Researcher: The surface this antibody Fv covers is a patch of strands and loops, where acidic and hydrophobic side chains mingle, on a lipoyl-binding domain-containing protein from Paucilactobacillus.

The target sequence is MNEQQLKQLITDLAALDFVHAKIKLDDFELELERPDTTSQFTQQKQTRGDVIVVKSPMIGIFHVNEAPLQVGQRVETGMTVGQIESMKLFNEVTSPASGIVERVLCEDGQTVEYDQPLIEIREGA

The starting design is VH: QVQLLESGAELARPGASVKLSCKASGYTFTASWMQWVRQRPGQGLEWIGAIFPGSGSTRYSQKFKGKATLTADTSSSTASMQLSSLASEDSAVYYCARRYRAIFYWGQGTSVTVSS VL: DIQMTQSPSSLSASLGGKVTITCKANQDVMEYVAWYQHKPGKGPRLLIYYADDLASGISSRFSGSGSGRDYSFSISNLEPEDAATYYCLQLWSIDATFGGGTKLEIK

Predicted structure:
Amino acid sequence: MNEQQLKQLITDLAALDFVHAKIKLDDFELELERPDTTSQFTQQKQTRGDVIVVKSPMIGIFHVNEAPLQVGQRVETGMTVGQIESMKLFNEVTSPASGIVERVLCEDGQTVEYDQPLIEIREGA
Amino acid sequence: QVQLLESGAELARPGASVKLSCKASGYTFTASWMQWVRQRPGQGLEWIGAIFPGSGSTRYSQKFKGKATLTADTSSSTASMQLSSLASEDSAVYYCARRYRAIFYWGQGTSVTVSS
Amino acid sequence: DIQMTQSPSSLSASLGGKVTITCKANQDVMEYVAWYQHKPGKGPRLLIYYADDLASGISSRFSGSGSGRDYSFSISNLEPEDAATYYCLQLWSIDATFGGGTKLEIK
């Protein structure tokens, strides 16, 4: 199978409505996976605000608040969601939006990279 | 003031289990990692593992996986470590310590003696 | 999987002298190194944190330095009370790691 045939096969498969596909032809094996669009469509019928991802502004160590944020908790714009310890300094990370915490993606003491997701907030709630 | 009150000395037979406790006060128990450390006679300090009581998340040194089990009871602000399948080499002083940022705040230690 | 190699394992020195203890990490630990004093029957006592910061209430006879993988700890103007075992500790990872320790005797 040459490069153009493979590209065409992937293009044709992407047009089909599947979550997981596995194709095996002699010595060739191709496995494709994407998010379950059926489940997404069902859930997306319920009107929800945008999901805002609060990201680390720097490389460092993530620290939770004294009262750690939990899923389902309401936050307001400018509220501290945690701190990044970098170069022995503690830098507050604030929420850019008001809404409900949907996911907490880092634990206390976890090292983080620049732009690493920390929490997800559902805006407008 | 951070205070960690550890349970009393333990004497056990080989093959038994013991449960050590560490009652915390003076800080938000659910928002700090609790460390466990041992020192065998004539040996250095060994990090056993840690628990984050707010989530129940645990971390273990590879050496202590299967030996130590860390738990926390947030209603009593008490962290516990169960040591299983005790052998003579598990005779040691065991410390709990609260980590806040880059500092450990230590308990006084609990002596465990395993003898035939 | 951070490891701390501490040297020397034991050390003997005279009153009023100076000693230096080193720790070498197997990777960059970003100056997240603490130094502890440990005496029998007592919990470990913090002396230095963040590689070079003196802990509250600790004599300025104790000092630390270093960066990257290489860290040093010194005690100047030795006193009899300095006889103890000393440990480095890395705190860059949640999985903390002690050095092997240095037993200091005062002759």
């Amino acid at each position: 199978m040459n490069e153009q045939q493979l590209k065409q096969l992937i293009t044709d498969l992407a047009a089909l409505d599947f979550v997981h596909a596995k194709i095996k032809l002699d010595d060739f094996e191709l496995e494709l996976e994407r998010p379950d669009t059926t489940s997404q469509f069902t859930q997306q019928k319920q009107t929800r605000g945008d999901v805002i991802v609060v990201k680390s502004p720097m490389i460092g160590i993530f620290h939770v608040n004294e009262a750690p944020l939990q899923v389902g908790q309401r936050v307001e714009t400018g509220m501290t969601v945690g701190q990044i310890e970098s170069m022995k300094l503690f830098n507050e990370v604030t929420s850019p939006a008001s809404g409900i915490v949907e996911r907490v993606l880092c634990e206390d003491g976890q090292t983080v990279e620049y732009d690493q997701p920390l929490i997800e907030i559902r805006e407008g709630a | 003031q951070v205070q960690l009150l550890e349970s009393g000395a333990e004497l056990a037979r080989p093959g038994a289990s013991v449960k050590l406790s560490c009652k915390a006060s003076g800080y938000t128990f659910t928002a700090s990692w609790m460390q466990w450390v041992r020192q065998r006679p004539g040996q250095g300090l060994e990090w056993i593992g840690a628990i984050f009581p707010g989530s129940g998340s645990t971390r273990y040194s590879q050496k202590f996986k299967g030996k130590a089990t860390l738990t926390a009871d947030t209603s009593s602000s008490t962290a516990s470590m169960q040591l299983s399948s005790l052998a003579s080499e598990d005779s040691a002083v065991y410390y709990c310590a609260r980590r806040y940022r880059a500092i450990f705040y230590w308990g006084q230690g609990t002596s465990v003696t395993v003898s035939s | 999987d951070i490891q701390m190699t501490q040297s020397p394992s034991s050390l003997s020195a005279s009153l009023g002298g100076k000693v230096t203890i080193t720790c070498k990490a197997n990777q960059d630990v970003m100056e997240y190194v603490a130094w502890y004093q440990h005496k029998p029957g007592k919990g470990p006592r913090l002396l230095i944190y963040y590689a070079d910061d003196l802990a509250s209430g600790i004599s300025s006879r104790f000092s630390g330095s270093g960066s990257g993988r290489d860290y040093s700890f010194s005690i100047s103007n030795l006193e009899p009370e300095d006889a103890a075992t000393y440990y480095c500790l890395q705190l860059w990872s949640i999985d903390a790691t002690f050095g092997g320790g240095t037993k200091l005797e005062i002759k």

Modeller: All structures and outcomes here come from computation, not measurement. Numbering is sequential along each chain, and residues without a heavy-chain or light-chain label are the target's. Each step is compared with the reference, the best design so far.

Researcher: Light-chain Tyr32, in CDR-L1, rests against Ile61 and Glu85 and hydrogen-bonds to the latter. Does Y32V do anything to binding at all?

Modeller: Yes, it is predicted to strengthen it, and becomes the reference. Valine only grazes those residues, while light-chain Asp53 gains contact with Lys88 and light-chain Tyr50 loses a backbone hydrogen bond to it. The contacts don't readily explain the gain.

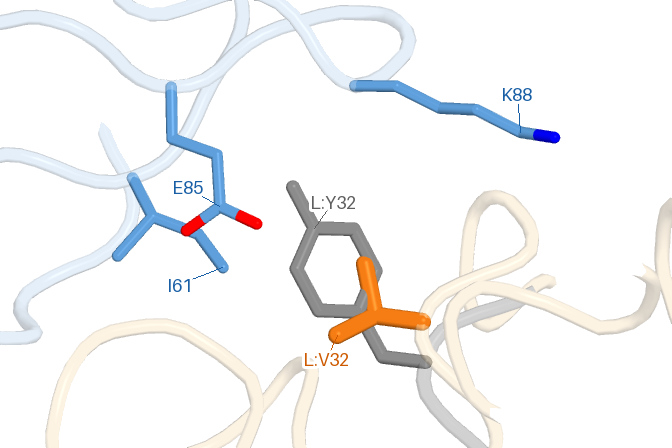
Light-chain Y32V near Ile61, Glu85 and Lys88, with the old side chain gray, the new one orange and the target's residues blue. Each close-up shows one of several predicted models, with close polar atoms joined by dashes; only those that persist from model to model count as bonds in the text.

Researcher: Heavy-chain Ala31, in CDR-H1, touches Glu66 and Pro68. True or false: A31V would outperform the reference.

Modeller: True, by prediction, so it is kept. Valine holds both contacts and reaches Val64, and heavy-chain Trp33 adds a hydrogen bond to Asp108. The branched side chain probably fills this partly hydrophobic spot better.

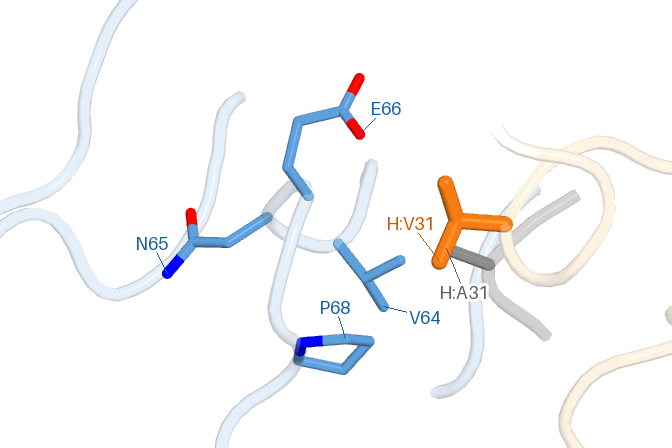
Heavy-chain A31V with Val64, Asn65, Glu66 and Pro68.

Researcher: In CDR-H2, heavy-chain Phe52 lies against Asp108 and heavy-chain Ser57 now just brushes Glu107. In CDR-H3, heavy-chain Arg101 leans on Phe90. Should F52H/S57N/R101W go into the affinity-maturation round?

Modeller: No; it seems to undermine predicted binding severely. The variant has no reliable pose, so there are no new contacts to read, and no single replacement can be blamed.

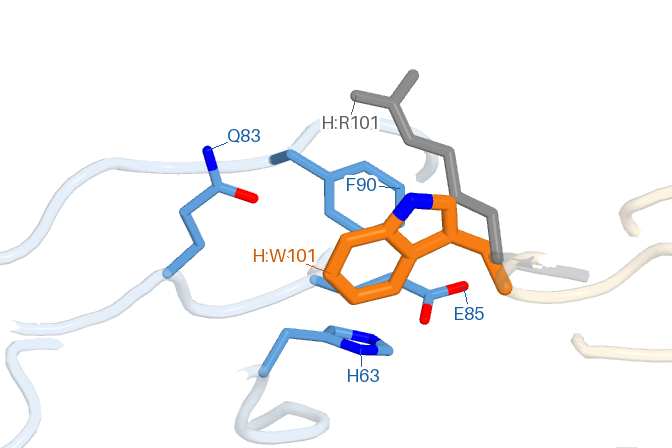
Heavy-chain R101W laid onto the earlier design's pose, with His63, Gln83, Glu85 and Phe90.

Researcher: Does heavy-chain R101D alone, changing that Phe90 contact, do anything to binding?

Modeller: Yes, it weakens predicted binding greatly, and the pose is again uncertain. Arginine's long, positive side chain probably suits an aromatic ring with Glu85 nearby, whereas aspartate is short and negative.

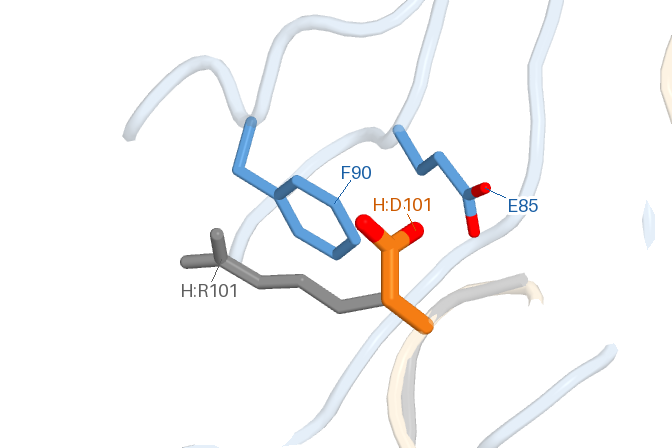
Heavy-chain R101D laid onto the earlier design's pose, with Glu85 and Phe90.

Researcher: Light-chain Tyr50, in CDR-L2, hydrogen-bonds to Glu85 and nestles against it and Lys88. True or false: Y50E would beat the reference.

Modeller: False, it is expected to fall far short. Glutamate still touches Lys88, and heavy-chain Phe52 gains Val64, but a negative charge now sits beside Glu85. Trading a hydrogen bond for repulsion is the likely cost.

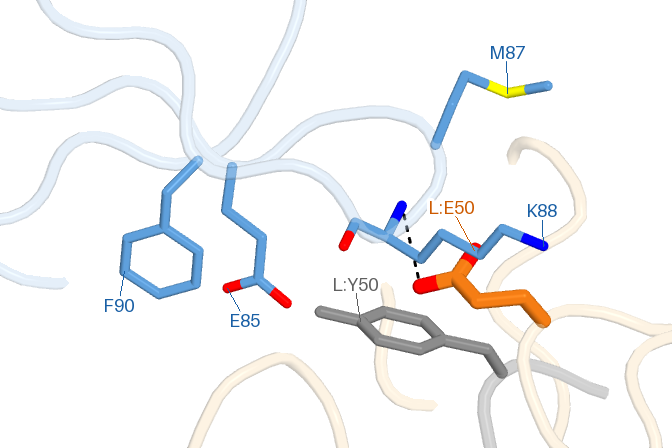
Light-chain Y50E with Glu85, Met87, Lys88 and Phe90.

Researcher: Heavy-chain Thr28 hydrogen-bonds to Glu66. Light-chain Glu31 began in a salt bridge with Lys88 but has no stable contact in the reference. Should heavy-chain T28S with light-chain E31I go forward?

Modeller: Yes; the pair seems to boost modelled binding and becomes the reference. Serine preserves the hydrogen bond, and isoleucine settles against Met87 and Lys88. Methionine and the hydrocarbon stem of lysine plausibly welcome a nonpolar neighbour, though neither replacement is tested alone.

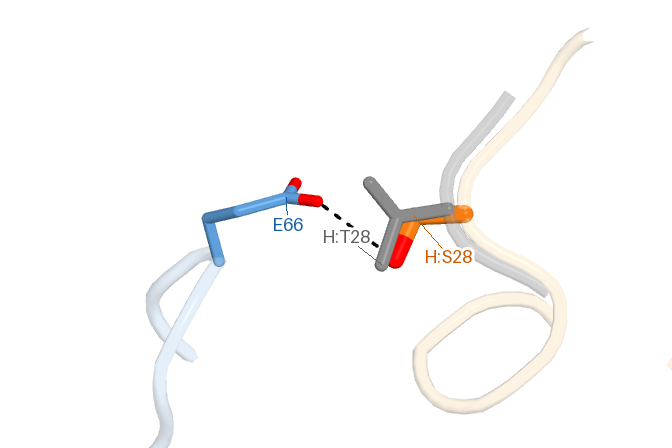
Heavy-chain T28S with Glu66.

Researcher: Light-chain Leu91, in CDR-L3, only skims Ile61. Does L91P affect binding at all?

Modeller: Yes, predicted binding drops sharply. Proline skims Ile61 too, and contacts even appear elsewhere: heavy-chain Arg59 forms a salt bridge with Glu107, heavy-chain Arg101 hydrogen-bonds to Gln83, and light-chain Met30 meets Ile59. None of that explains the loss; proline may distort the loop's backbone.

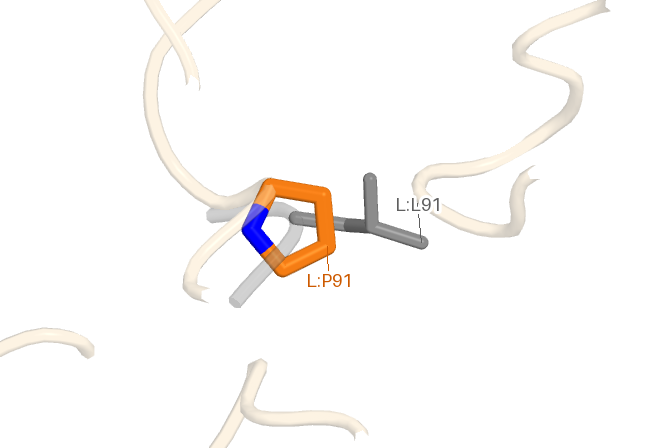
Light-chain L91P, with no target residue close enough to be drawn.

Researcher: Heavy-chain Arg101 contacts Phe90, light-chain Asp53 forms a salt bridge with Lys88, and light-chain Trp92 spreads across Ile59, Gly60, Ile61 and Thr111. True or false: heavy-chain R101I with light-chain D53W/W92M would outperform the reference.

Modeller: False, it is predicted to do far worse, with no dependable pose. It gives up the arginine, a charge pair and a broad aromatic surface together, so their shares of the loss can't be separated.

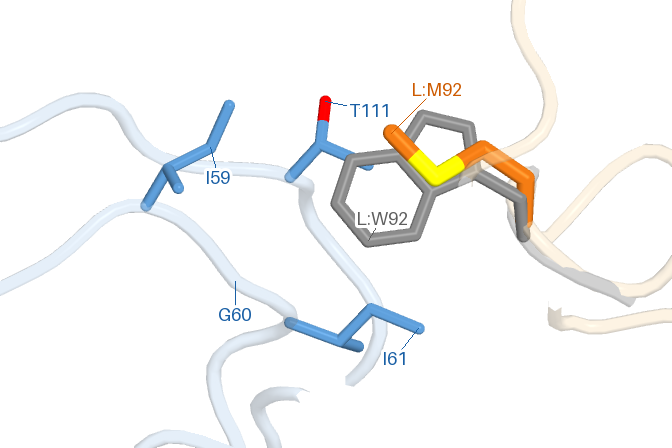
Light-chain W92M laid onto the earlier design's pose, with Ile59, Gly60, Ile61 and Thr111.

Researcher: Heavy-chain Phe52 sits against Asp108, and light-chain Ile31 against Met87 and Lys88. Should heavy-chain F52Y with light-chain I31Y enter the maturation round?

Modeller: No; computed binding suffers badly. The tyrosines keep Asp108 and Met87 respectively, but the Lys88 contact goes. Light-chain Val32 gains Ile61 and light-chain Ile94 gains Gln110, while heavy-chain Ser28 loses its bond to Glu66 and heavy-chain Val31 loses Val64 and Glu66. The larger side chains may shift the binder, pulling CDR-H1 away.

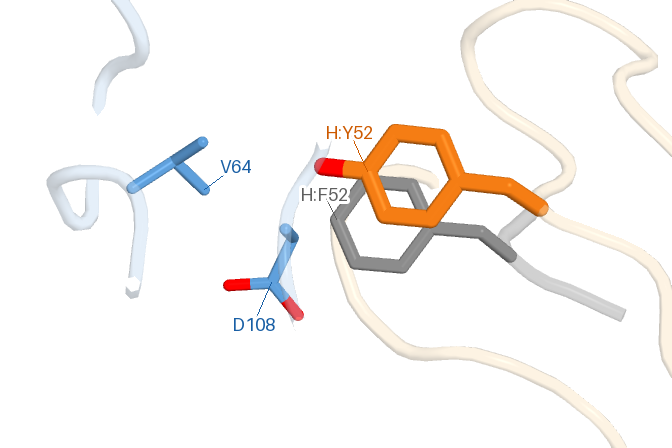
Heavy-chain F52Y with Val64 and Asp108.

Researcher: Light-chain Ile31 touches Met87 and Lys88, and light-chain Asp52 forms a salt bridge with that lysine. Does I31Q/D52Q do anything to binding?

Modeller: Yes, it is predicted to weaken it a great deal. Light-chain Gln31 finds no lasting partner and light-chain Gln52 scarcely reaches Lys88, although heavy-chain Arg59 pairs with Glu107. Losing nonpolar contact and charge pairing around the same lysine probably accounts for it, in unknown proportions.

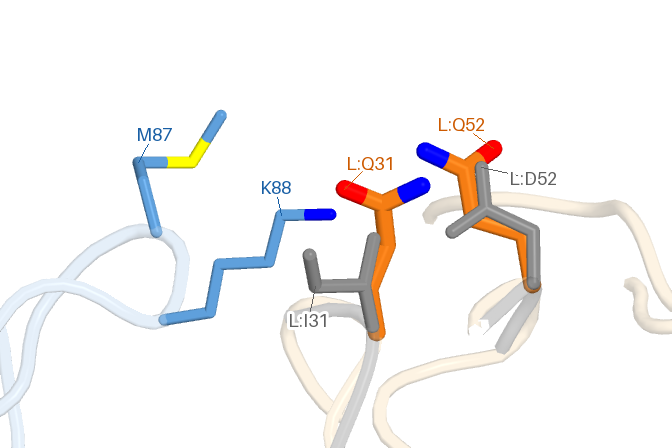
Light-chain I31Q/D52Q with Met87 and Lys88.

Researcher: Back to heavy-chain Phe52, against Asp108. True or false: F52Y by itself would outperform the reference.

Modeller: False, it is expected to underperform, though less than when combined with light-chain I31Y, which suggests that replacement adds harm of its own. Tyrosine still meets Asp108, but heavy-chain Val31 loses Val64. The added hydroxyl may fit poorly here.

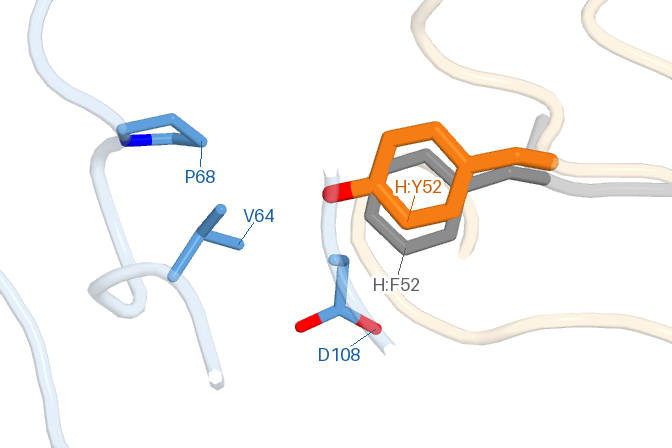
Heavy-chain F52Y with Val64, Pro68 and Asp108.

Researcher: Should heavy-chain F52E, at the same Asp108 contact, go into the round?

Modeller: No; it seems to undermine predicted binding heavily. Glutamate brings a negative charge close to Asp108, which probably repels it. Every replacement tried here is more polar than phenylalanine, so a plain nonpolar ring appears to suit the site.

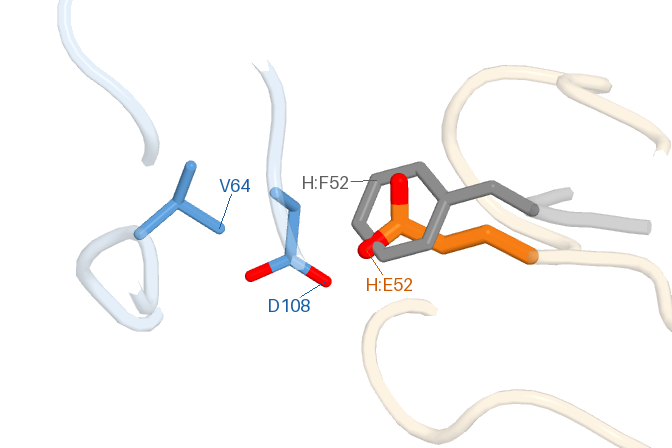
Heavy-chain F52E with Val64 and Asp108.

Researcher: Heavy-chain Ser28 hydrogen-bonds to Glu66. Does S28Y change binding at all?

Modeller: Yes, modelled binding weakens. Tyrosine lies against Glu66 without the hydrogen bond. Threonine and serine both make it, so the hydroxyl probably needs to be close to the backbone.

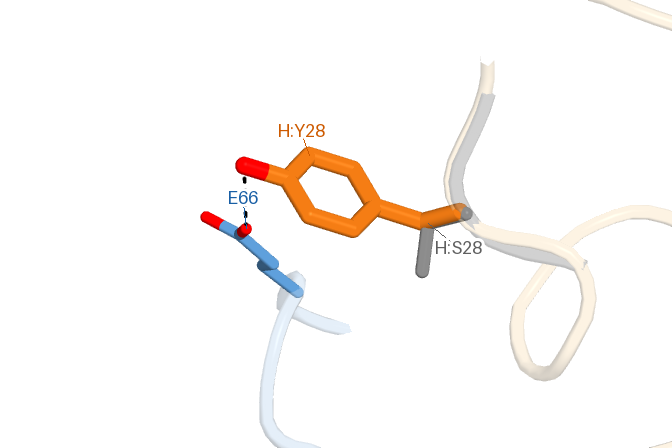
Heavy-chain S28Y with Glu66.

Researcher: Heavy-chain Gly54 in CDR-H2, heavy-chain Tyr100 in CDR-H3 and light-chain Ala55 in CDR-L2 all lack steady target contacts. True or false: heavy-chain G54F/Y100H with light-chain A55G would outperform the reference.

Modeller: True, it is predicted to, and it becomes the reference. Heavy-chain Phe54 reaches Pro68 and Gln70, while the other new residues stay clear of the target. Heavy-chain Phe52 also gains Val64, and light-chain Met30 gains Ile59. An aromatic ring against proline is a plausible benefit, but the credit belongs to the set.

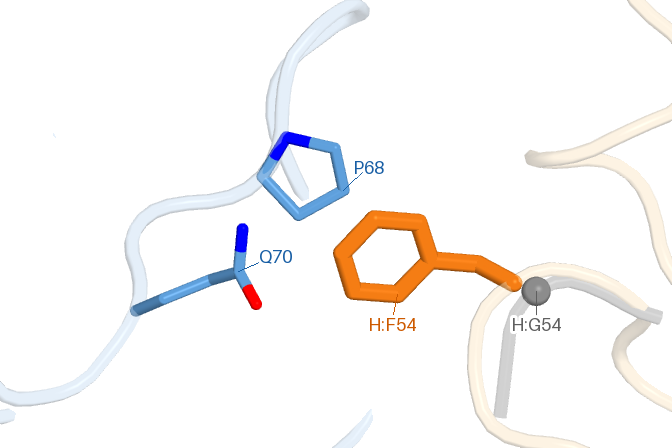
Heavy-chain G54F with Pro68 and Gln70.

Researcher: Which design is best overall?

Modeller: That last one, carrying heavy-chain T28S/A31V/G54F/Y100H and light-chain E31I/Y32V/A55G. It is predicted to bind far better than the start, with a confidently modelled interface.

Its sequence is VH: QVQLLESGAELARPGASVKLSCKASGYSFTVSWMQWVRQRPGQGLEWIGAIFPFSGSTRYSQKFKGKATLTADTSSSTASMQLSSLASEDSAVYYCARRHRAIFYWGQGTSVTVSS VL: DIQMTQSPSSLSASLGGKVTITCKANQDVMIVVAWYQHKPGKGPRLLIYYADDLGSGISSRFSGSGSGRDYSFSISNLEPEDAATYYCLQLWSIDATFGGGTKLEIK

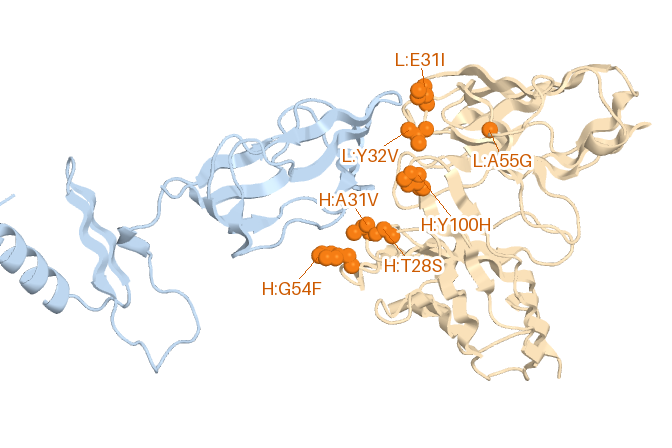
The whole final complex, with the target pale blue, the binder pale orange and side chains that differ from the start as orange spheres.

Researcher: So what does this target want from a binder?

Modeller: The predictions favor nonpolar contact supported by well-placed polar groups. Along Val64 to Gln70, they favor heavy-chain Val31 and the rings of heavy-chain Phe52 and, less certainly, Phe54, with a short hydroxyl side chain at heavy-chain 28 for Glu66. Heavy-chain Trp33 and Ser57 hydrogen-bond to Asp108 and Glu107 respectively, and heavy-chain Arg101 stays against Phe90.

Around Glu85, Met87 and Lys88, they favor light-chain Tyr50 as a hydrogen-bond donor, light-chain Ile31 for nonpolar contact, and light-chain Asp52 and Asp53 to pair with the lysine. Light-chain Trp92 covers Ile59 to Ile61 and Thr111, and light-chain 32 does better with valine than tyrosine.

They disfavor acidic side chains facing Glu85 or Asp108, proline at light-chain 91, tyrosine at heavy-chain 28 or 52 and probably at light-chain 31, and giving up heavy-chain Arg101.